Side-chain choices for a minibinder against a MarR family regulator

How can a small helical protein cover a surface where leucines, methionines and phenylalanines lie among charged and polar groups? It has to shield the oily patches from water without leaving buried polar atoms short of partners. The target posing this problem is a DNA-binding transcriptional regulator of the MarR family, from Clostridia. All structures here, and all judgments of whether binding rises, falls or holds, are computed rather than measured.

Target sequence: MAEVSGQKIAELFFDLRVNMSFWSKLHLEQVFSINGKGEEEKLTMQQFHFLLCIRDLGLDTVSKISNSLYLSKSSASLSIAKMEEKGFIQKQSPSKDDDGRKIYLRLTEKGESALKTTENSLMGITSGYFDSFAEEKKQALCHHLKAINQLILSGGTIK

Starting binder, 64 residues in three helices: PSPALFFFFFALLADFEAFFLLERGAGEEEFERMLKKWDAVLEHFVEKHPEYRENKEIAMFFLR

Substitutions always refer to the binder. Each variant is built on, and compared with, the best sequence so far, called the working design.

What does F6T do in helix 1, where the binder's Phe6 rests against target Leu52 and Asp56? Predicted binding is much stronger, and this variant becomes the working design. Thr6 touches only Asp56, and binder Phe16 loses contact with target Phe32. A small hydroxyl-bearing side chain probably suits the neighboring carboxylate better than a bulky ring does.

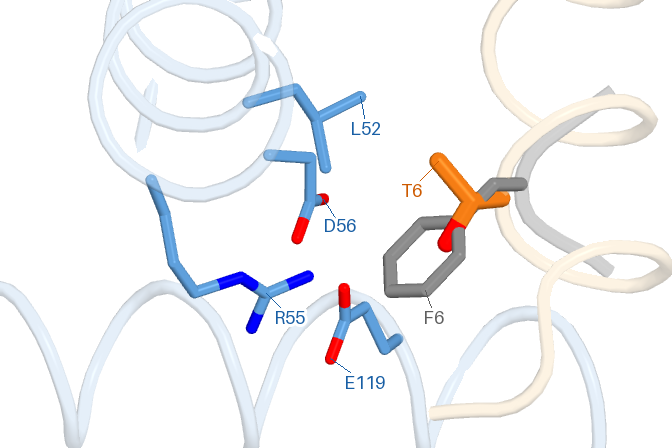
F6T beside target Leu52, Arg55, Asp56 and Glu119, with the old side chain gray, the new one orange and target residues blue. Throughout, dashed lines are the polar contacts of just the one model drawn; the description keeps to bonds found in a majority of the models.

In helix 3, binder Glu54 only grazes the target loop from Leu153 to Gly156. How does shortening it with E54D affect binding? The prediction is about the same, so Glu54 stays. Asp54 forms a hydrogen bond to target Ser154, and binder Phe61 meets target Phe14. The new bond may do little more than replace one to water.

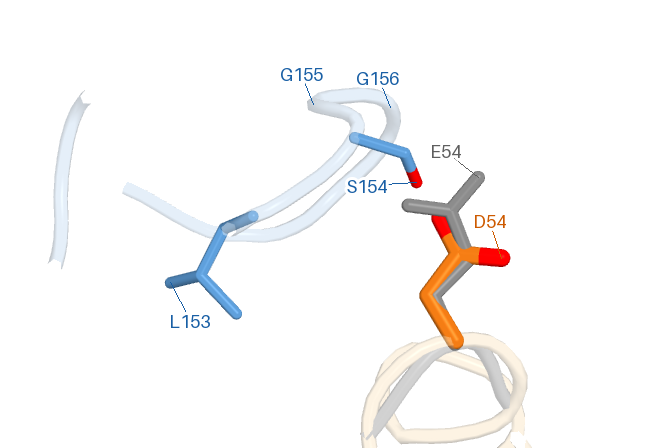
E54D with target Leu153, Ser154, Gly155 and Gly156.

What follows from K37L+E54T, which replaces a helix 2 lysine lying against target Leu69 and the same loop-grazing glutamate? The pair is computed to be highly unfavorable and is dropped. The binder can no longer be placed reliably on the target, so there are no contacts to explain the loss, and neither substitution can be blamed alone.

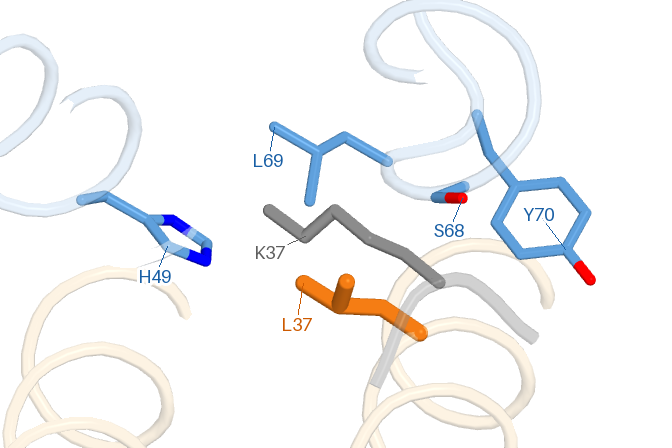
K37L with target His49, Ser68, Leu69 and Tyr70.

Binder His44, in helix 2, touches target Leu57 and Leu59 and hydrogen-bonds to Ser68. How does H44I fare? It is predicted to be helpful and is carried forward. Ile44 keeps both leucine contacts and gives up the hydrogen bond. Target Asp56 gains a hydrogen bond from binder Thr6 while losing contact with binder Lys48. A nonpolar partner for the leucines seems to be worth more than the bond to serine.

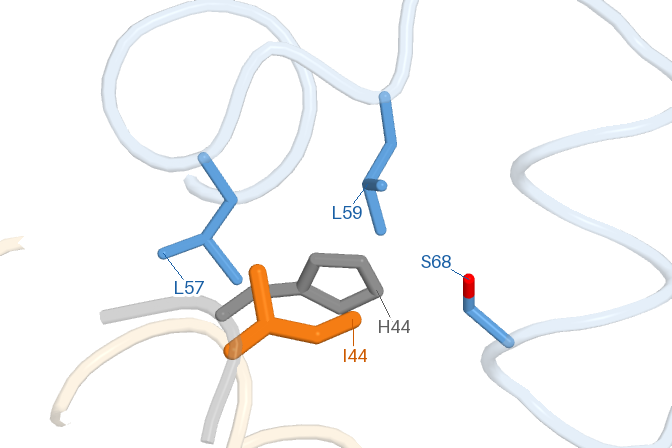
H44I with target Leu57, Leu59 and Ser68.

What is the effect of L12G, at a helix 1 leucine that sits against target Leu28 and Leu122? Predicted binding is much weaker, and Leu12 is retained. Gly12 makes no lasting contact. Binder Asp15 also lets go of target Ser21, and binder Phe16 of target Leu28, although binder Ile58 reaches target Ile152. Glycine probably leaves a hydrophobic gap and may loosen the helix too.

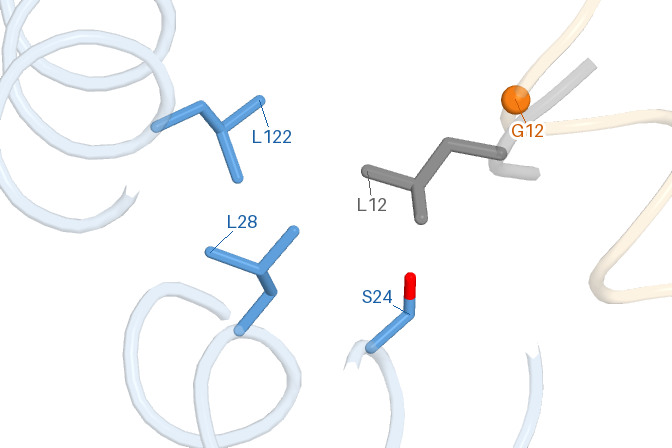
L12G with target Ser24, Leu28 and Leu122.

The binder's N-terminal Pro1 contacts target Arg55, and its Ala40, in helix 2, contacts target Tyr70. What comes of P1S+A40S? The combination is computed to be favorable, and both serines join the working design. Ser1 only brushes target Arg55 and Glu119, while Ser40 hydrogen-bonds to the backbone of target Ser68. That bond is a plausible contributor, but the two substitutions are not tested apart.

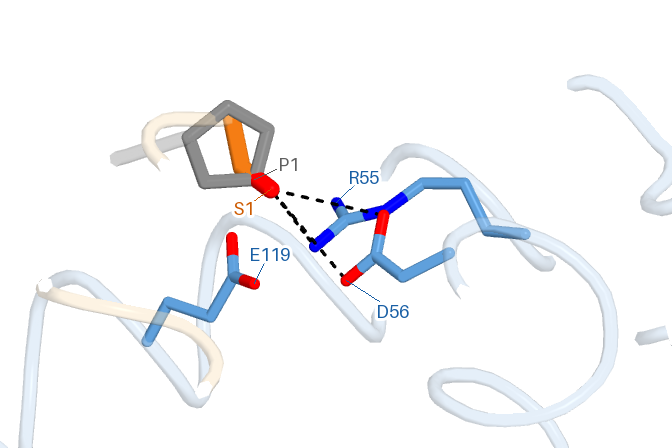
P1S with target Arg55, Asp56 and Glu119.

How does L5Q+F20D compare, given that in helix 1 binder Leu5 hardly reaches target Met123 and binder Phe20 has no consistent target partner? Predicted binding is stronger, and both substitutions are kept. Gln5 and Asp20 are no more engaged than their predecessors, but binder Phe8 and Phe9 now meet target Met123, and binder Glu54 bonds to the backbone of target Ser154. Making these peripheral positions polar may help indirectly, by changing how the binder settles.

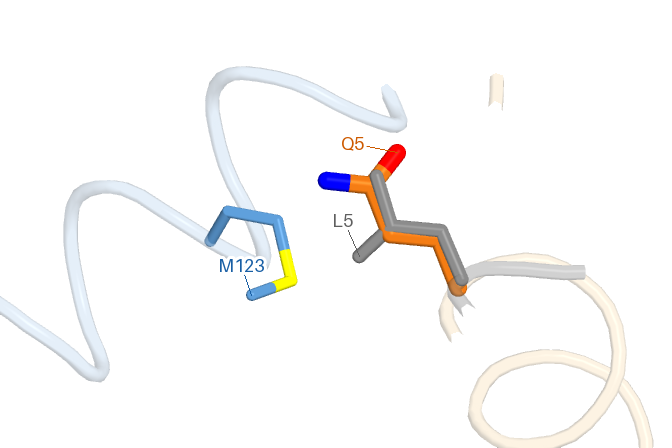
L5Q with target Met123.

Binder Gln5 skims target Met123, while binder Ile58, in helix 3, leans on target Leu153. What happens when Q5D+I58K puts a charge at each? The pair is predicted to be harmful and is set aside. Both new residues keep the same partners, and binder Phe19 gains target Ser21. However, binder Asp15 no longer packs against that serine, and binder Glu54 loses target Leu153 and its bond to the Ser154 backbone. Either charge could be costly beside a nonpolar side chain.

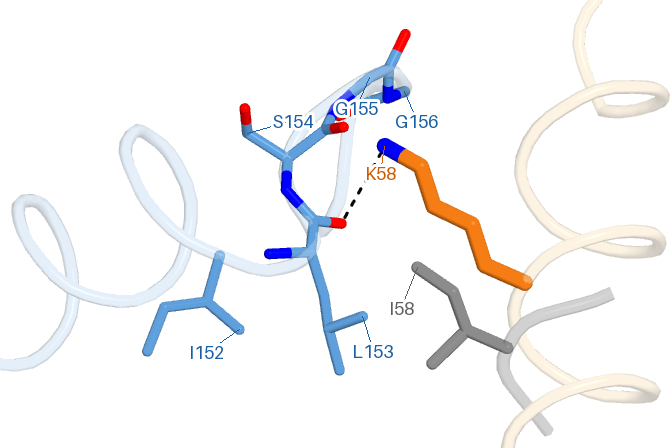
I58K with the target stretch from Ile152 to Gly156.

What does F61V do to binding, when the helix 3 ring it replaces lies against target Phe14? It is predicted to be harmless, though without benefit, so the working design is unchanged. Val61 has no steady hold on the target, which suggests that this aromatic contact contributes little.

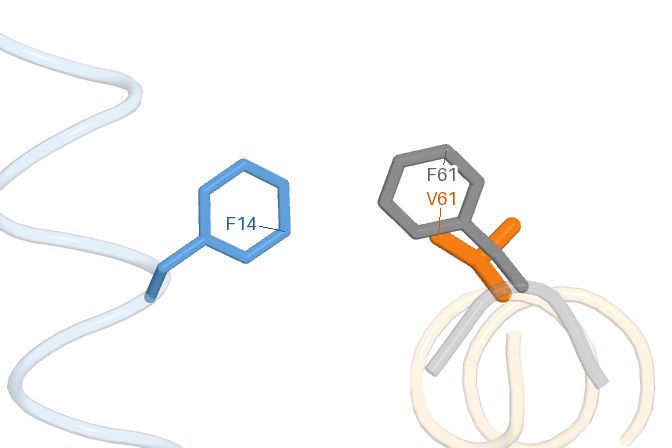
F61V with target Phe14.

In helix 1, binder Phe9 touches target Phe48, Glu119, Leu122 and Met123, and binder Leu13 touches target Met45, Phe48 and His49. How does F9M+L13H turn out? Predicted binding is weaker, and neither substitution is kept. Met9 holds the old partners and adds target Leu52, while His13 hydrogen-bonds to target His49 but loses Phe48. Elsewhere, binder Phe19, Glu23 and Val41 gain contacts, and binder Glu54 parts from target Ser154. Burying a polar histidine may cost more than its bond returns, though losing the Phe9 ring could also matter.

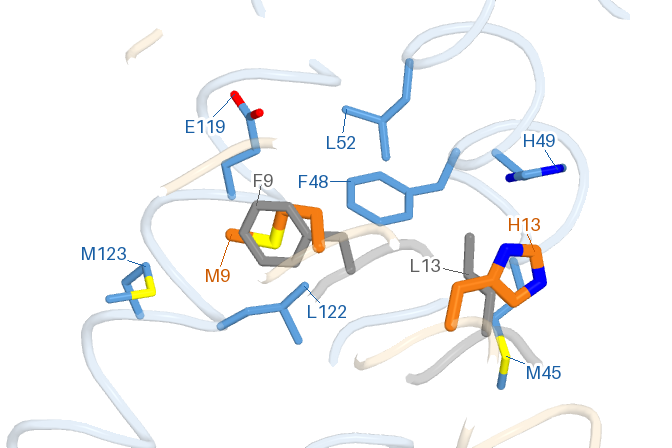
F9M+L13H with target Met45, Phe48, His49, Leu52, Glu119, Leu122 and Met123.

Binder Phe16 spreads from helix 1 across target Ser24, Lys25, Leu28, Glu29 and Met45. What is expected of F16L? The substitution is computed to be neutral, and Phe16 stays. Leu16 reaches only Lys25 and Met45, so a smaller hydrophobic side chain apparently supplies most of what this position needs.

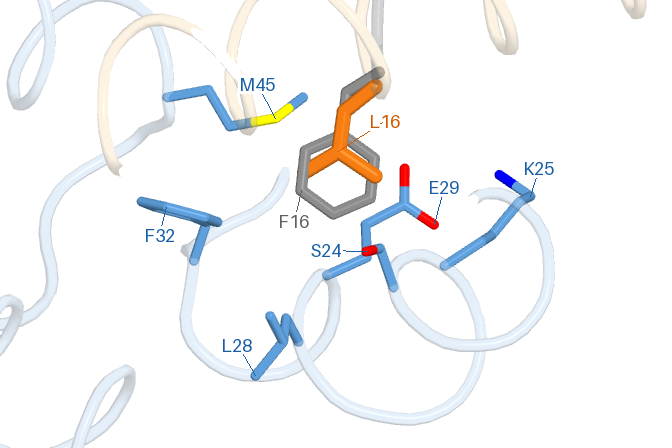
F16L with target Ser24, Lys25, Leu28, Glu29, Phe32 and Met45.

What if I58F enlarges the helix 3 residue that rests on target Leu153? Predicted binding hardly moves, and the substitution is not adopted. Phe58 contacts target Phe13 and Ile152 instead, while binder Glu54 loses its hydrogen bonds to target Ser154. One set of interactions seems to be traded for another of similar value.

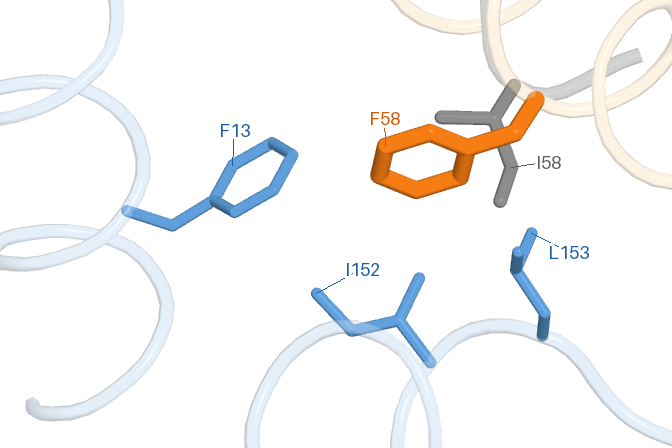
I58F with target Phe13, Ile152 and Leu153.

In the working design, Glu54 lies against target Leu153 and Ser154 and hydrogen-bonds to the serine's backbone and side chain. How does E54S fare? It is predicted to be harmless but no improvement, so Glu54 remains. Ser54 makes no persistent target contact, implying that these bonds to a loop bring little net benefit.

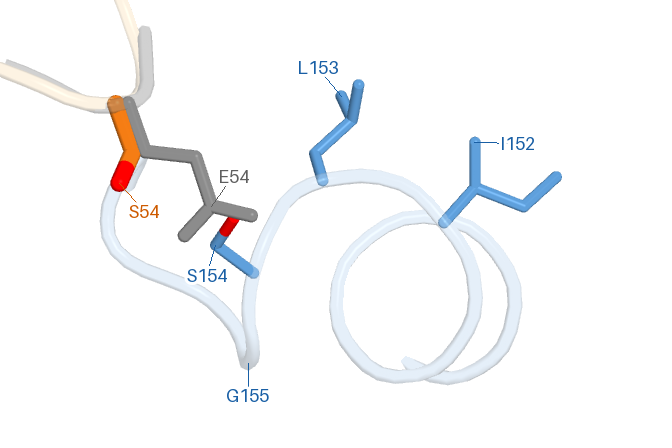
E54S with target Ile152, Leu153, Ser154 and Gly155.

What results from F8W+F9I in helix 1, where binder Phe8 touches target Met123 and binder Phe9 touches target Phe48, Glu119, Leu122 and Met123? Computed binding is about level, and the working design stands. Trp8 spans target Leu28, Leu122 and Met123, whereas Ile9 keeps only Phe48 and Glu119. Binder Thr6 loses its hydrogen bond to target Asp56, and binder Phe10 its contact with target Cys53. The larger ring may compensate for its smaller neighbor.

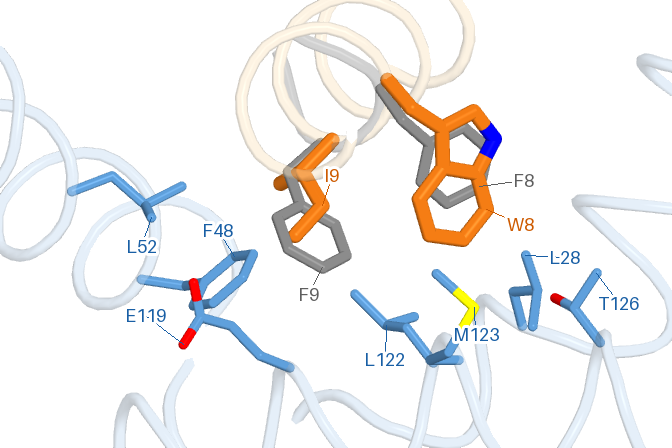
F8W+F9I with target Leu28, Phe48, Leu52, Glu119, Leu122, Met123 and Thr126.

Tyr52 occupies a binder loop and has no regular contact with the target. What does Y52H change? Predicted binding is essentially the same, and Tyr52 is kept. His52 is equally unengaged, which probably explains the result, although binder Glu54 loses its bond to the backbone of target Ser154.

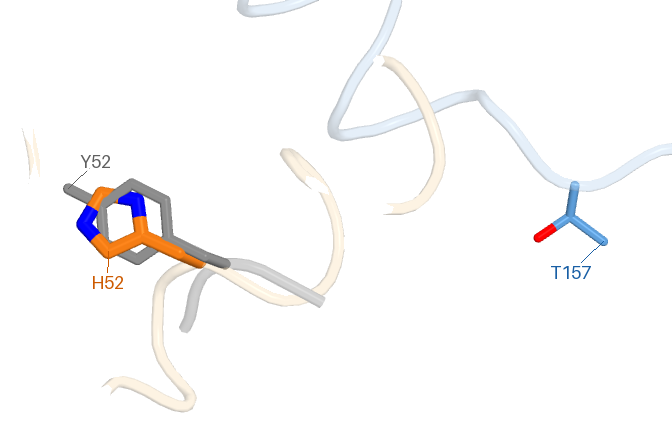
Y52H with target Thr157.

How does binding respond to D15H, at a helix 1 aspartate that touches and hydrogen-bonds to target Ser21? The computed effect is neutral, so Asp15 stays. His15 lies against target Met20 and Ser21 and bonds to Ser24. Binder Phe19, Ile58 and Phe61 gain contacts, while binder Glu54 releases target Ser154. The position appears to accept either polar residue, each finding a serine partner.

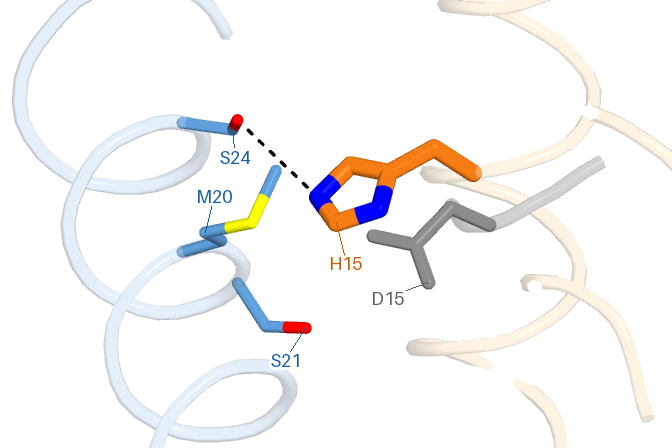
D15H with target Met20, Ser21 and Ser24.

What happens with E54G, which removes the helix 3 side chain that touches target Leu153 and bonds to Ser154? It is predicted to be harmless and, offering no gain, is not carried forward. Gly54 has no stable target contact, again suggesting that little depends on this position.

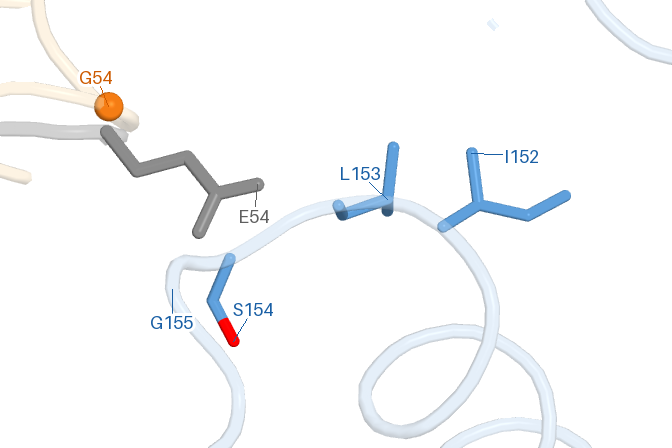
E54G with target Ile152, Leu153, Ser154 and Gly155.

The best design overall carries P1S+L5Q+F6T+F20D+A40S+H44I. Its predicted binding is much stronger than that of the starting binder, and its interface is modelled with confidence.

Final sequence: SSPAQTFFFFALLADFEAFDLLERGAGEEEFERMLKKWDSVLEIFVEKHPEYRENKEIAMFFLR

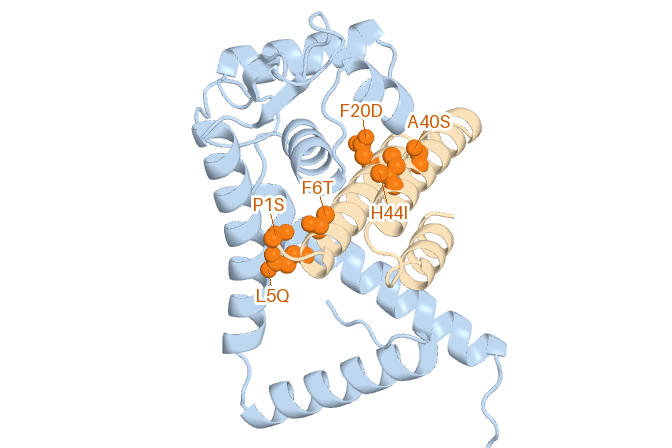
The whole final complex, with the target pale blue, the binder pale orange and side chains that differ from the start as orange spheres.

The predictions favor a hydrophobic face on binder helix 1, made of Phe9, Phe10, Leu12, Leu13 and Phe16, covering target Leu28, Met45, Phe48, Leu52 and Leu122. The evidence is clearest for keeping a nonpolar side chain at binder position 12, while position 16 accepts leucine or phenylalanine. They also favor a small polar threonine at position 6, beside target Asp56, and a nonpolar isoleucine at position 44, against target Leu57 and Leu59. Serines at binder positions 1 and 40 are favored as a pair, as are Gln5 and Asp20. Binder positions 15, 52, 54, 58 and 61 tolerate the single substitutions tried, so a contact gained or lost need not alter predicted binding.

The predictions argue against phenylalanine at position 6, glycine at position 12, and the pairs F9M+L13H and Q5D+I58K, both of which bring polar groups to nonpolar target residues. They strongly disfavor K37L+E54T, where the tolerance of position 54 makes the loss of binder Lys37 the likelier, though unproven, cause.